The target was a MerR family transcriptional regulator from Commensalibacter.

Target sequence: MMTFEMFCLNLPEVTSAEIKIWIENQWLRPQEKDGNYLFQEIDEARVHLIIELRDDLGITEDAMSVVLNLLDQLYTTRRQMKYLCEVIATDHYPDTQQKLRHMMTQQVIVDL

Starting antibody Fv, with heavy chain (HC) and light chain (LC) each numbered sequentially: VH: QVQLQESGPGLVKPSETLSLTCTVSGFSHDYYRIHWVRQAPGKGLEWLGVIDFVDITYYNTPFTSRLTISVDTSKNQFSLKLSSVTAADTAVYYCARDSYSPLEHWGQGTLVTVSS VL: EIVLTQSPDFQSVTPKEKVTITCRASQSVKKKLHWYQQKPDQSPKLLIKHASQSVSGIPSRFSGSGSGTDFTLTINSLEAEDAATYYCQQSTFYLSTFGQGTKLEIK

All structures and binding effects here are computed estimates that would need testing at the bench.

## Mutant 1

Relative to the starting design, HC V54I, HC D55G and LC K30R seemed to leave predicted complex formation unaffected. In CDR-H2, isoleucine kept valine's contacts with target L74 and Y75, reached L71 and made a backbone hydrogen bond to R78, while glycine gave up the salt bridge to target R78. LC R30 replaced a hydrogen bond to the backbone of target D55 with a salt bridge. Gains and losses may have cancelled, and the starting design remained the parent.

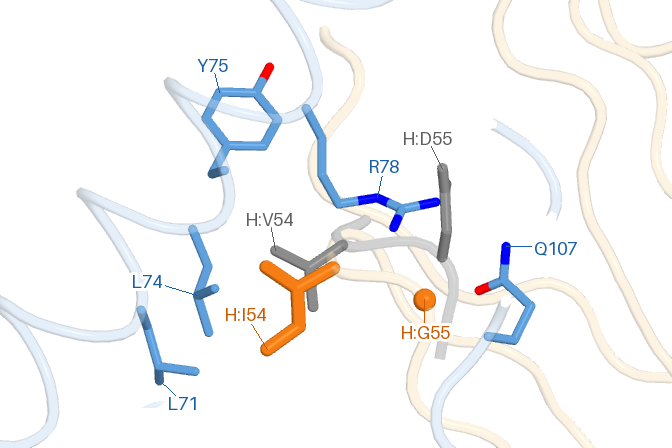
HC V54I and D55G beside target L71, L74, Y75, R78 and Q107, with old side chains gray, new ones orange and target residues blue. These views use one predicted model apiece and draw its polar contacts as dashes; the text goes by what most predictions agree on, which may be fewer bonds.

## Mutant 2

The mutant with HC F53Y, HC Y100K and LC Q53H showed a large loss in predicted affinity. In the parent, HC F53 lay against target L49 and Y75, HC Y100 against target H48 and L49, and LC Q53 against target P12 and E13. The mutant could not be placed reliably, so its contacts were unknown. Putting a charge where a ring had packed was one plausible cause.

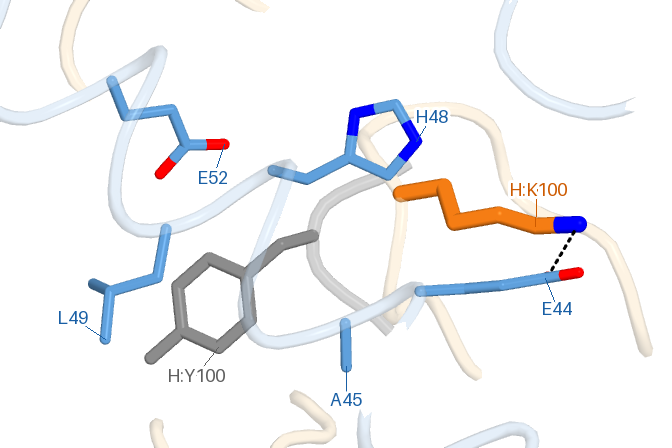
HC Y100K with target E44, A45, H48, L49 and E52.

## Mutant 3

Relative to the parent, HC S99R, HC Y100L and LC Y94F made the modelled interaction much weaker. No dependable binding geometry emerged. HC S99 and LC Y94 had only grazed the target, whereas HC Y100 provided the CDR-H3 packing against target H48 and L49. Leucine may have been a poor substitute for the ring, or the bulky arginine next to it may have disturbed the loop.

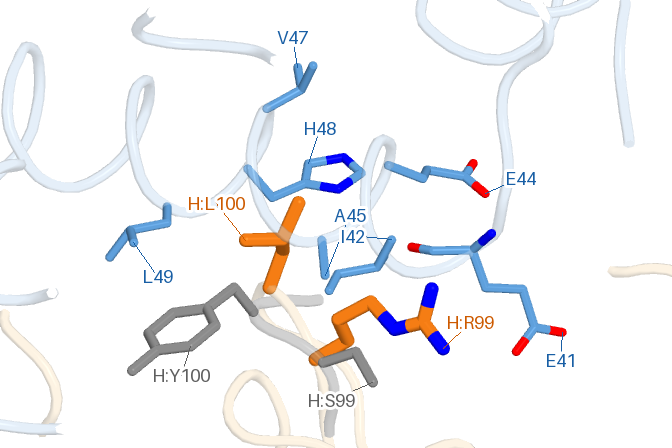
HC Y100L and S99R, laid onto the parent's pose, with target E41, I42, A45, H48 and L49.

## Mutant 4

When HC R33Y, V54L and D55W were introduced, the predicted complex was far weaker. Its arrangement was uncertain, but the mutations removed the charges that had paired HC R33 with target E52 and HC D55 with target R78. Lost charge pairing and extra bulk in CDR-H2 could both have contributed.

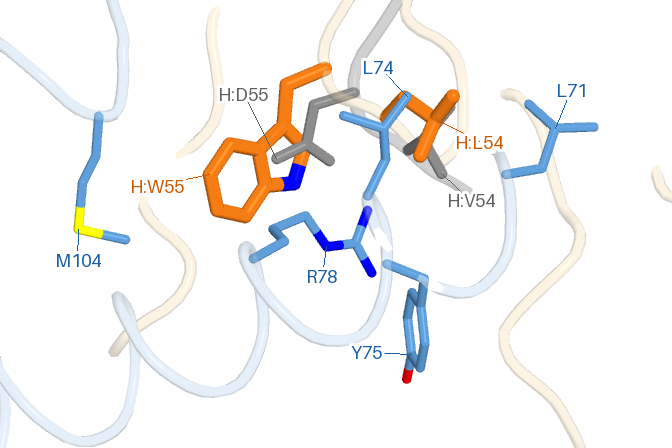
HC V54L and D55W near target L71, L74, Y75, R78 and M104.

## Mutant 5

Against the target, HC V54I, LC K31S and LC K32R made for a better predicted binder. HC I54 extended the packing on target L74 and Y75 to R78. In CDR-L1, LC K32 had paired with target D56, and arginine, with its broader charged group, also engaged target E52. LC position 31 made no lasting contact before or after. Better coverage of the acidic patch was a likely benefit, although no mutation was isolated. This mutant became the parent.

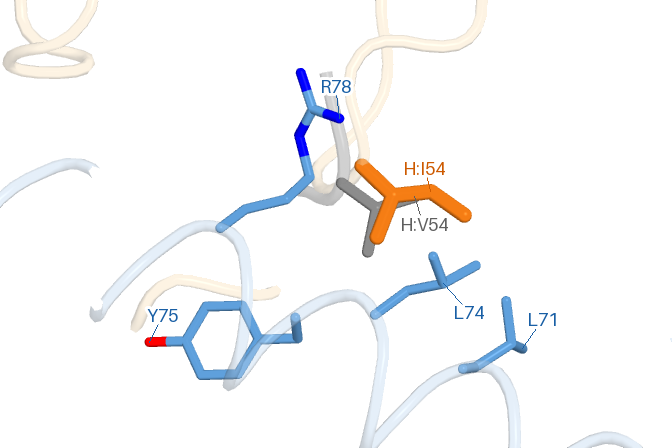
HC V54I with target L71, L74, Y75 and R78.

## Mutant 6

Introducing HC F53Y, HC Y100S and LC F93I gave a steep decline in predicted binding. The parent's rings had rested on target Y75 (HC F53), target H48 and L49 (HC Y100) and target D56 (LC F93). The mutant found no convincing position on the target, perhaps because serine and isoleucine offered too little surface in place of aromatic rings.

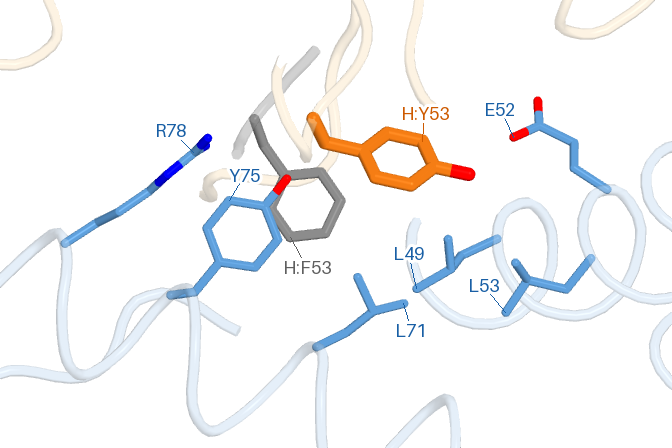
HC F53Y among target L49, E52, L53, L71, Y75 and R78.

## Mutant 7

Relative to the parent, HC Y100Q, LC R32E and LC H50N were predicted to strongly disfavor complex formation. The new contacts could not be assigned. LC R32E put an acid where arginine had paired with target E52 and D56, which probably caused repulsion. The HC Y100 ring was lost too, as was the LC histidine that had hydrogen-bonded to target E13.

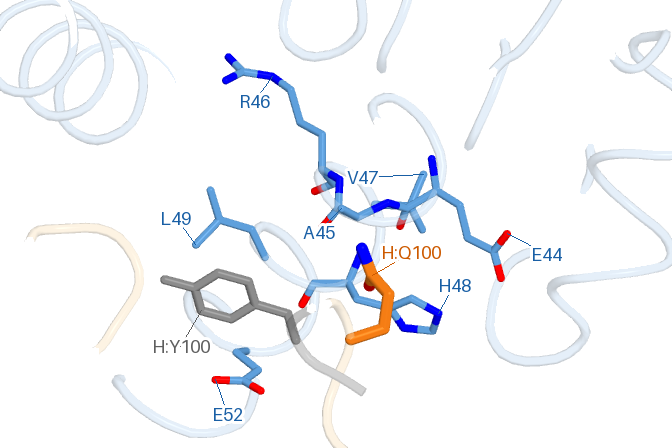
HC Y100Q, overlaid on the parent's pose, with target E44, A45, H48, L49 and E52.

## Mutant 8

The mutant with LC R32K, F93L and Y94F showed a loss in computed affinity. LC K32 kept the salt bridge to target D56 but lost E52, and a hydrogen bond from HC Y31 to target D72 disappeared. CDR-L3 actually gained contacts: LC L93 met target E52 and L57 as well as D56, and LC F94 reached target L57. These apparently did not compensate, and the parent was kept.

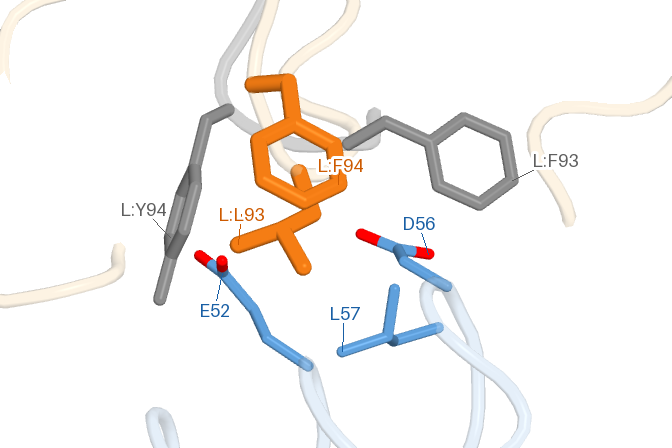
LC F93L and Y94F with target E52, D56 and L57, the parent laid onto the mutant's pose.

## Mutant 9

Relative to the parent, LC T92S made the predicted interaction stronger. Its own contacts explained little, since threonine had only brushed target D56, and serine only brushed E52 and D56. Elsewhere, LC K30 gained packing and a salt bridge with target D55, and LC H50 settled against target H48. Removing a methyl group from CDR-L3 may have let neighboring loops seat more closely. The mutation was carried forward.

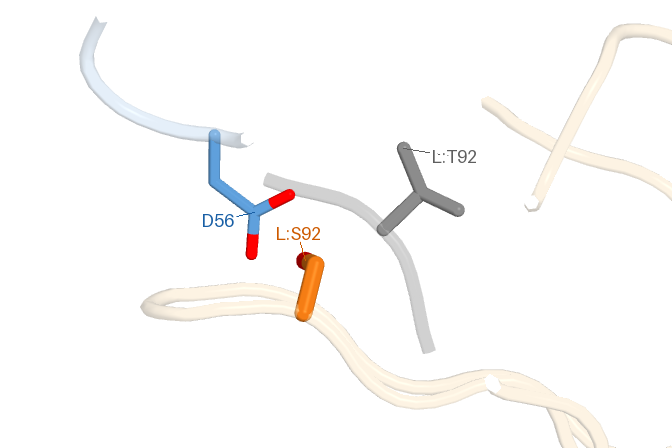
LC T92S beside target D56.

## Mutant 10

When HC I54V, D55G and S99D were introduced, the modelled complex was weaker. Valine still touched target L74, Y75 and R78 but lacked the backbone hydrogen bond to R78, and glycine lost the salt bridges to target R78 and K82. HC D99, like serine, hardly reached target A45. Other contacts shifted both ways: HC N76 gained a hydrogen bond to target K82, for example, while HC D30 lost its bond to target Y75. No single cause stood out.

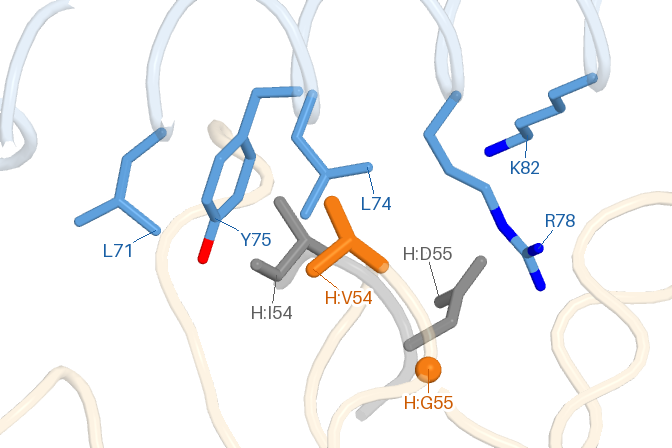
HC I54V and D55G with target L71, L74, Y75, R78 and K82.

## Mutant 11

Against the target, HC Y31A, HC D55Q and LC R32N made for a far worse predicted binder. HC Y31 had covered target I42, A45, R46 and L49, a surface too broad for alanine. The other mutations neutralized the partners of target R78 and K82 and of target D55 and D56. Without a trustworthy model of the complex, these losses could not be told apart.

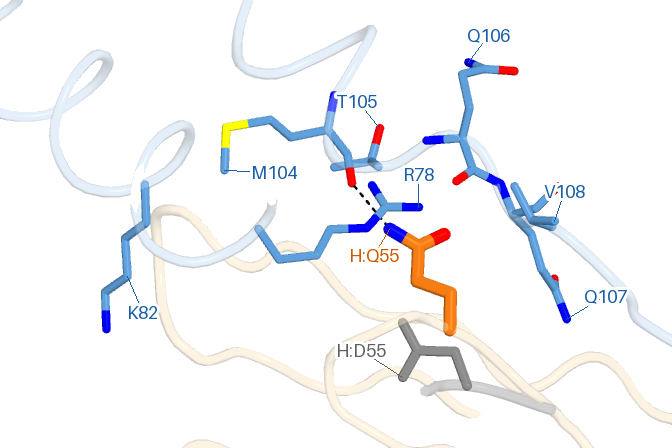
HC D55Q near target R78, K82 and M104 to V108.

## Mutant 12

Introducing HC S28R, LC Q53L and LC Y94F gave no real shift in predicted binding. HC R28 lost serine's hydrogen bond to target E41, and HC E104 came close to that same acid. LC L53 lay against target N10 and P12, but neither it nor LC H50 retained a hydrogen bond to target E13. LC F94 touched target L57 as tyrosine had. These polar contacts appeared replaceable, but the parent was kept.

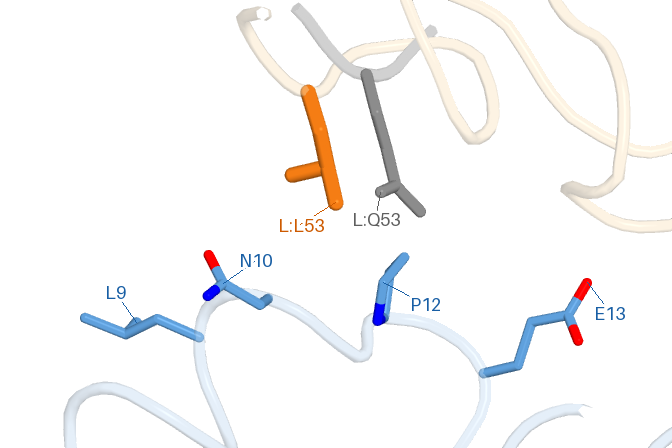
LC Q53L with target L9, N10, P12 and E13.

## Mutant 13

Relative to the parent, HC D30S, HC R33Y and LC R32Q seemed to strongly disfavor the computed complex. No reliable placement was found. HC D30 had hydrogen-bonded to target Y75, and the arginines had paired with target E52, D55 and D56. Stripping positive charge from opposite this acidic patch was a likely explanation.

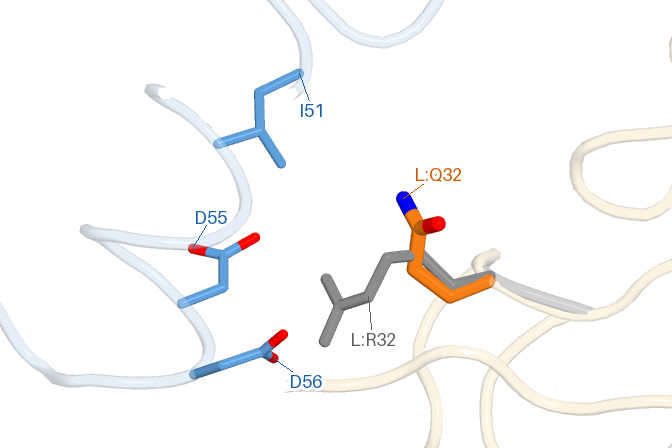
LC R32Q, laid onto the parent's pose, with target I51, D55 and D56.

## Mutant 14

The mutant with HC D55G, HC Y58F and LC Y94T showed a gain in predicted affinity. The contacts at these positions did not explain it. Glycine gave up the salt bridges to target R78 and K82, threonine drew back from target L57, and HC position 58 had no stable contact either way. Since HC D55G had also appeared in mutants 1 and 10, it could not take the credit alone. All three mutations passed into the new parent.

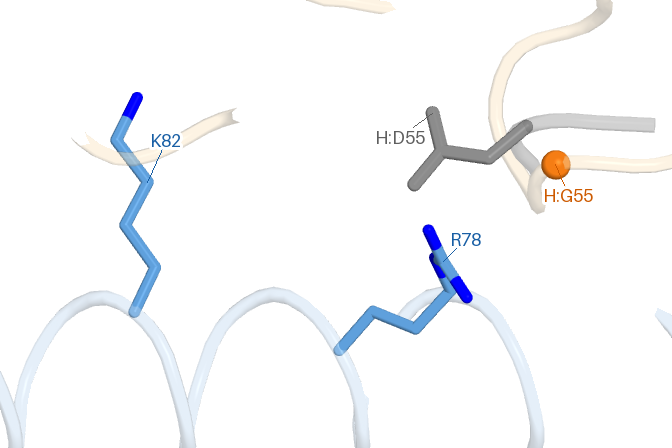
HC D55G beside target R78 and K82.

## Mutant 15

Relative to the parent, LC S92P made the predicted interaction weaker. In this parent the serine hydrogen-bonded to target D56, whereas proline only skimmed target E52 and D56. Proline has neither a hydroxyl nor a backbone NH to donate, and it restricts the backbone, so either the lost bond or an altered loop could have been responsible.

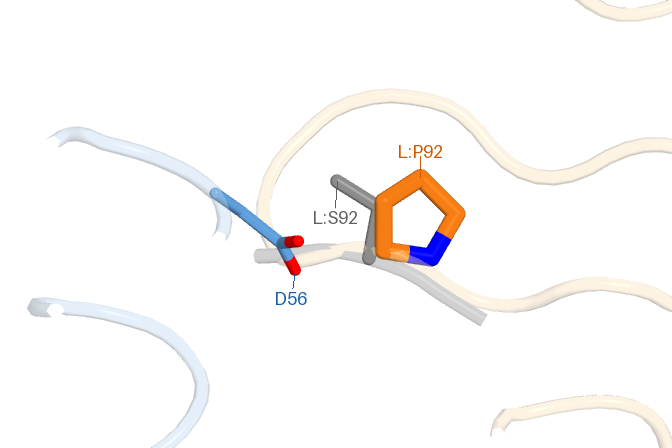
LC S92P next to target D56.

## Mutant 16

When HC Y31S, F53L and I54D were introduced, the predicted complex was much weaker. The mutant's position on the target was unresolved. It lacked the rings that had covered target I42, A45, R46, L49 and Y75, and it put a charge where isoleucine had met target L71, L74, Y75 and R78. Much of the HC's hydrophobic packing was probably lost.

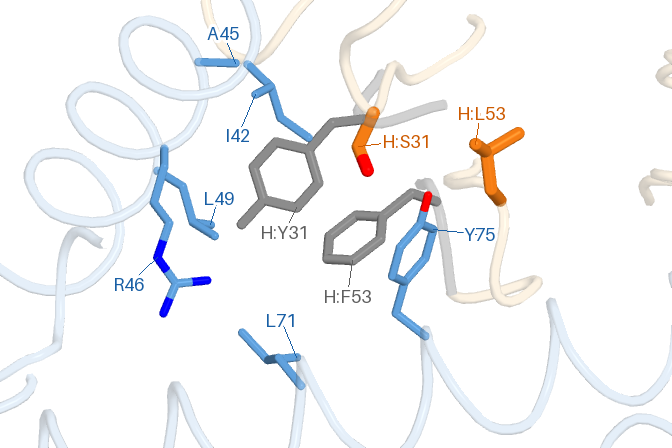
HC Y31S and F53L, overlaid on the parent's pose, with target I42, A45, R46, L49, L71 and Y75.

## Mutant 17

Against the target, HC I54D, HC S99G and LC R32Y made for a much worse binder in the prediction. HC D54 still touched target L74 and hydrogen-bonded to the Y75 backbone, but lost L71 and R78. LC Y32 exchanged the salt bridges to target D55 and D56 for packing on I51 and a hydrogen bond to D55. HC position 99 remained marginal. The new contacts presumably could not repay the lost charge pairing and the cost of an acid on a hydrophobic patch.

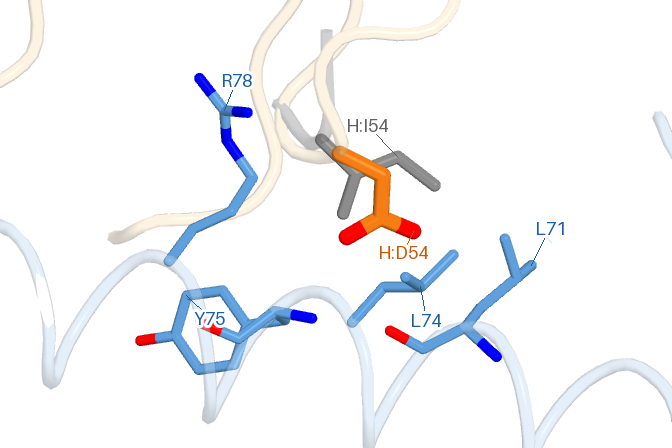
HC I54D with target L71, L74, Y75 and R78.

## Final design

Mutant 14 was the best overall, carrying HC V54I, D55G and Y58F with LC K31S, K32R, T92S and Y94T. Its predicted binding was far better than that of the starting design, and its interface was modelled with moderate confidence.

Final sequence: VH: QVQLQESGPGLVKPSETLSLTCTVSGFSHDYYRIHWVRQAPGKGLEWLGVIDFIGITFYNTPFTSRLTISVDTSKNQFSLKLSSVTAADTAVYYCARDSYSPLEHWGQGTLVTVSS VL: EIVLTQSPDFQSVTPKEKVTITCRASQSVKSRLHWYQQKPDQSPKLLIKHASQSVSGIPSRFSGSGSGTDFTLTINSLEAEDAATYYCQQSSFTLSTFGQGTKLEIK

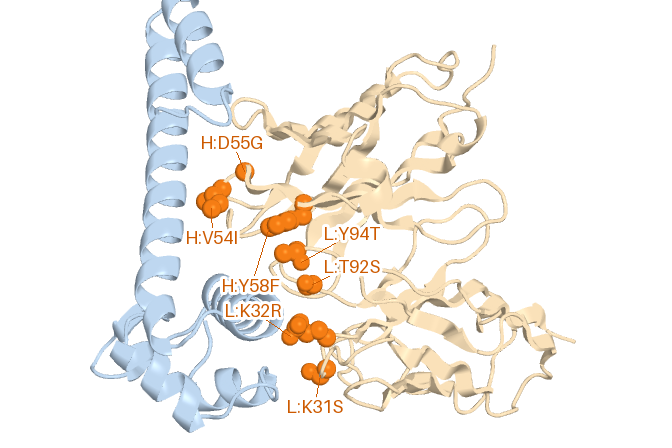
The whole final complex, with the target pale blue, the binder pale orange and side chains that differ from the start as orange spheres.

## What the predictions favored

The predictions favored positive charge facing target E52, D55 and D56, supplied by HC R33, LC K30 and LC R32. Arginine appeared preferable to lysine at LC 32. Nearby, LC F93 covered target L49, E52, L53 and L57, and LC 92 did better with serine than with threonine or proline, the only preference established by single mutations.

Elsewhere they favored aromatic and hydrophobic side chains against the target's helices: HC Y31 on target I42, A45, R46 and L49, HC Y100 on target H48 and L49, HC F53 on target Y75, and HC I54 on target L71, L74, Y75 and R78. The salt bridges from HC D55 were dispensable, and the hydrogen bonds to target E13 and E41 seemed replaceable.

The changes to avoid were removing the positive charge at HC 33 or LC 32, replacing HC Y31, F53 or Y100, and placing aspartate at HC 54. Every mutant with such a change was predicted to bind far worse, although each carried other mutations too.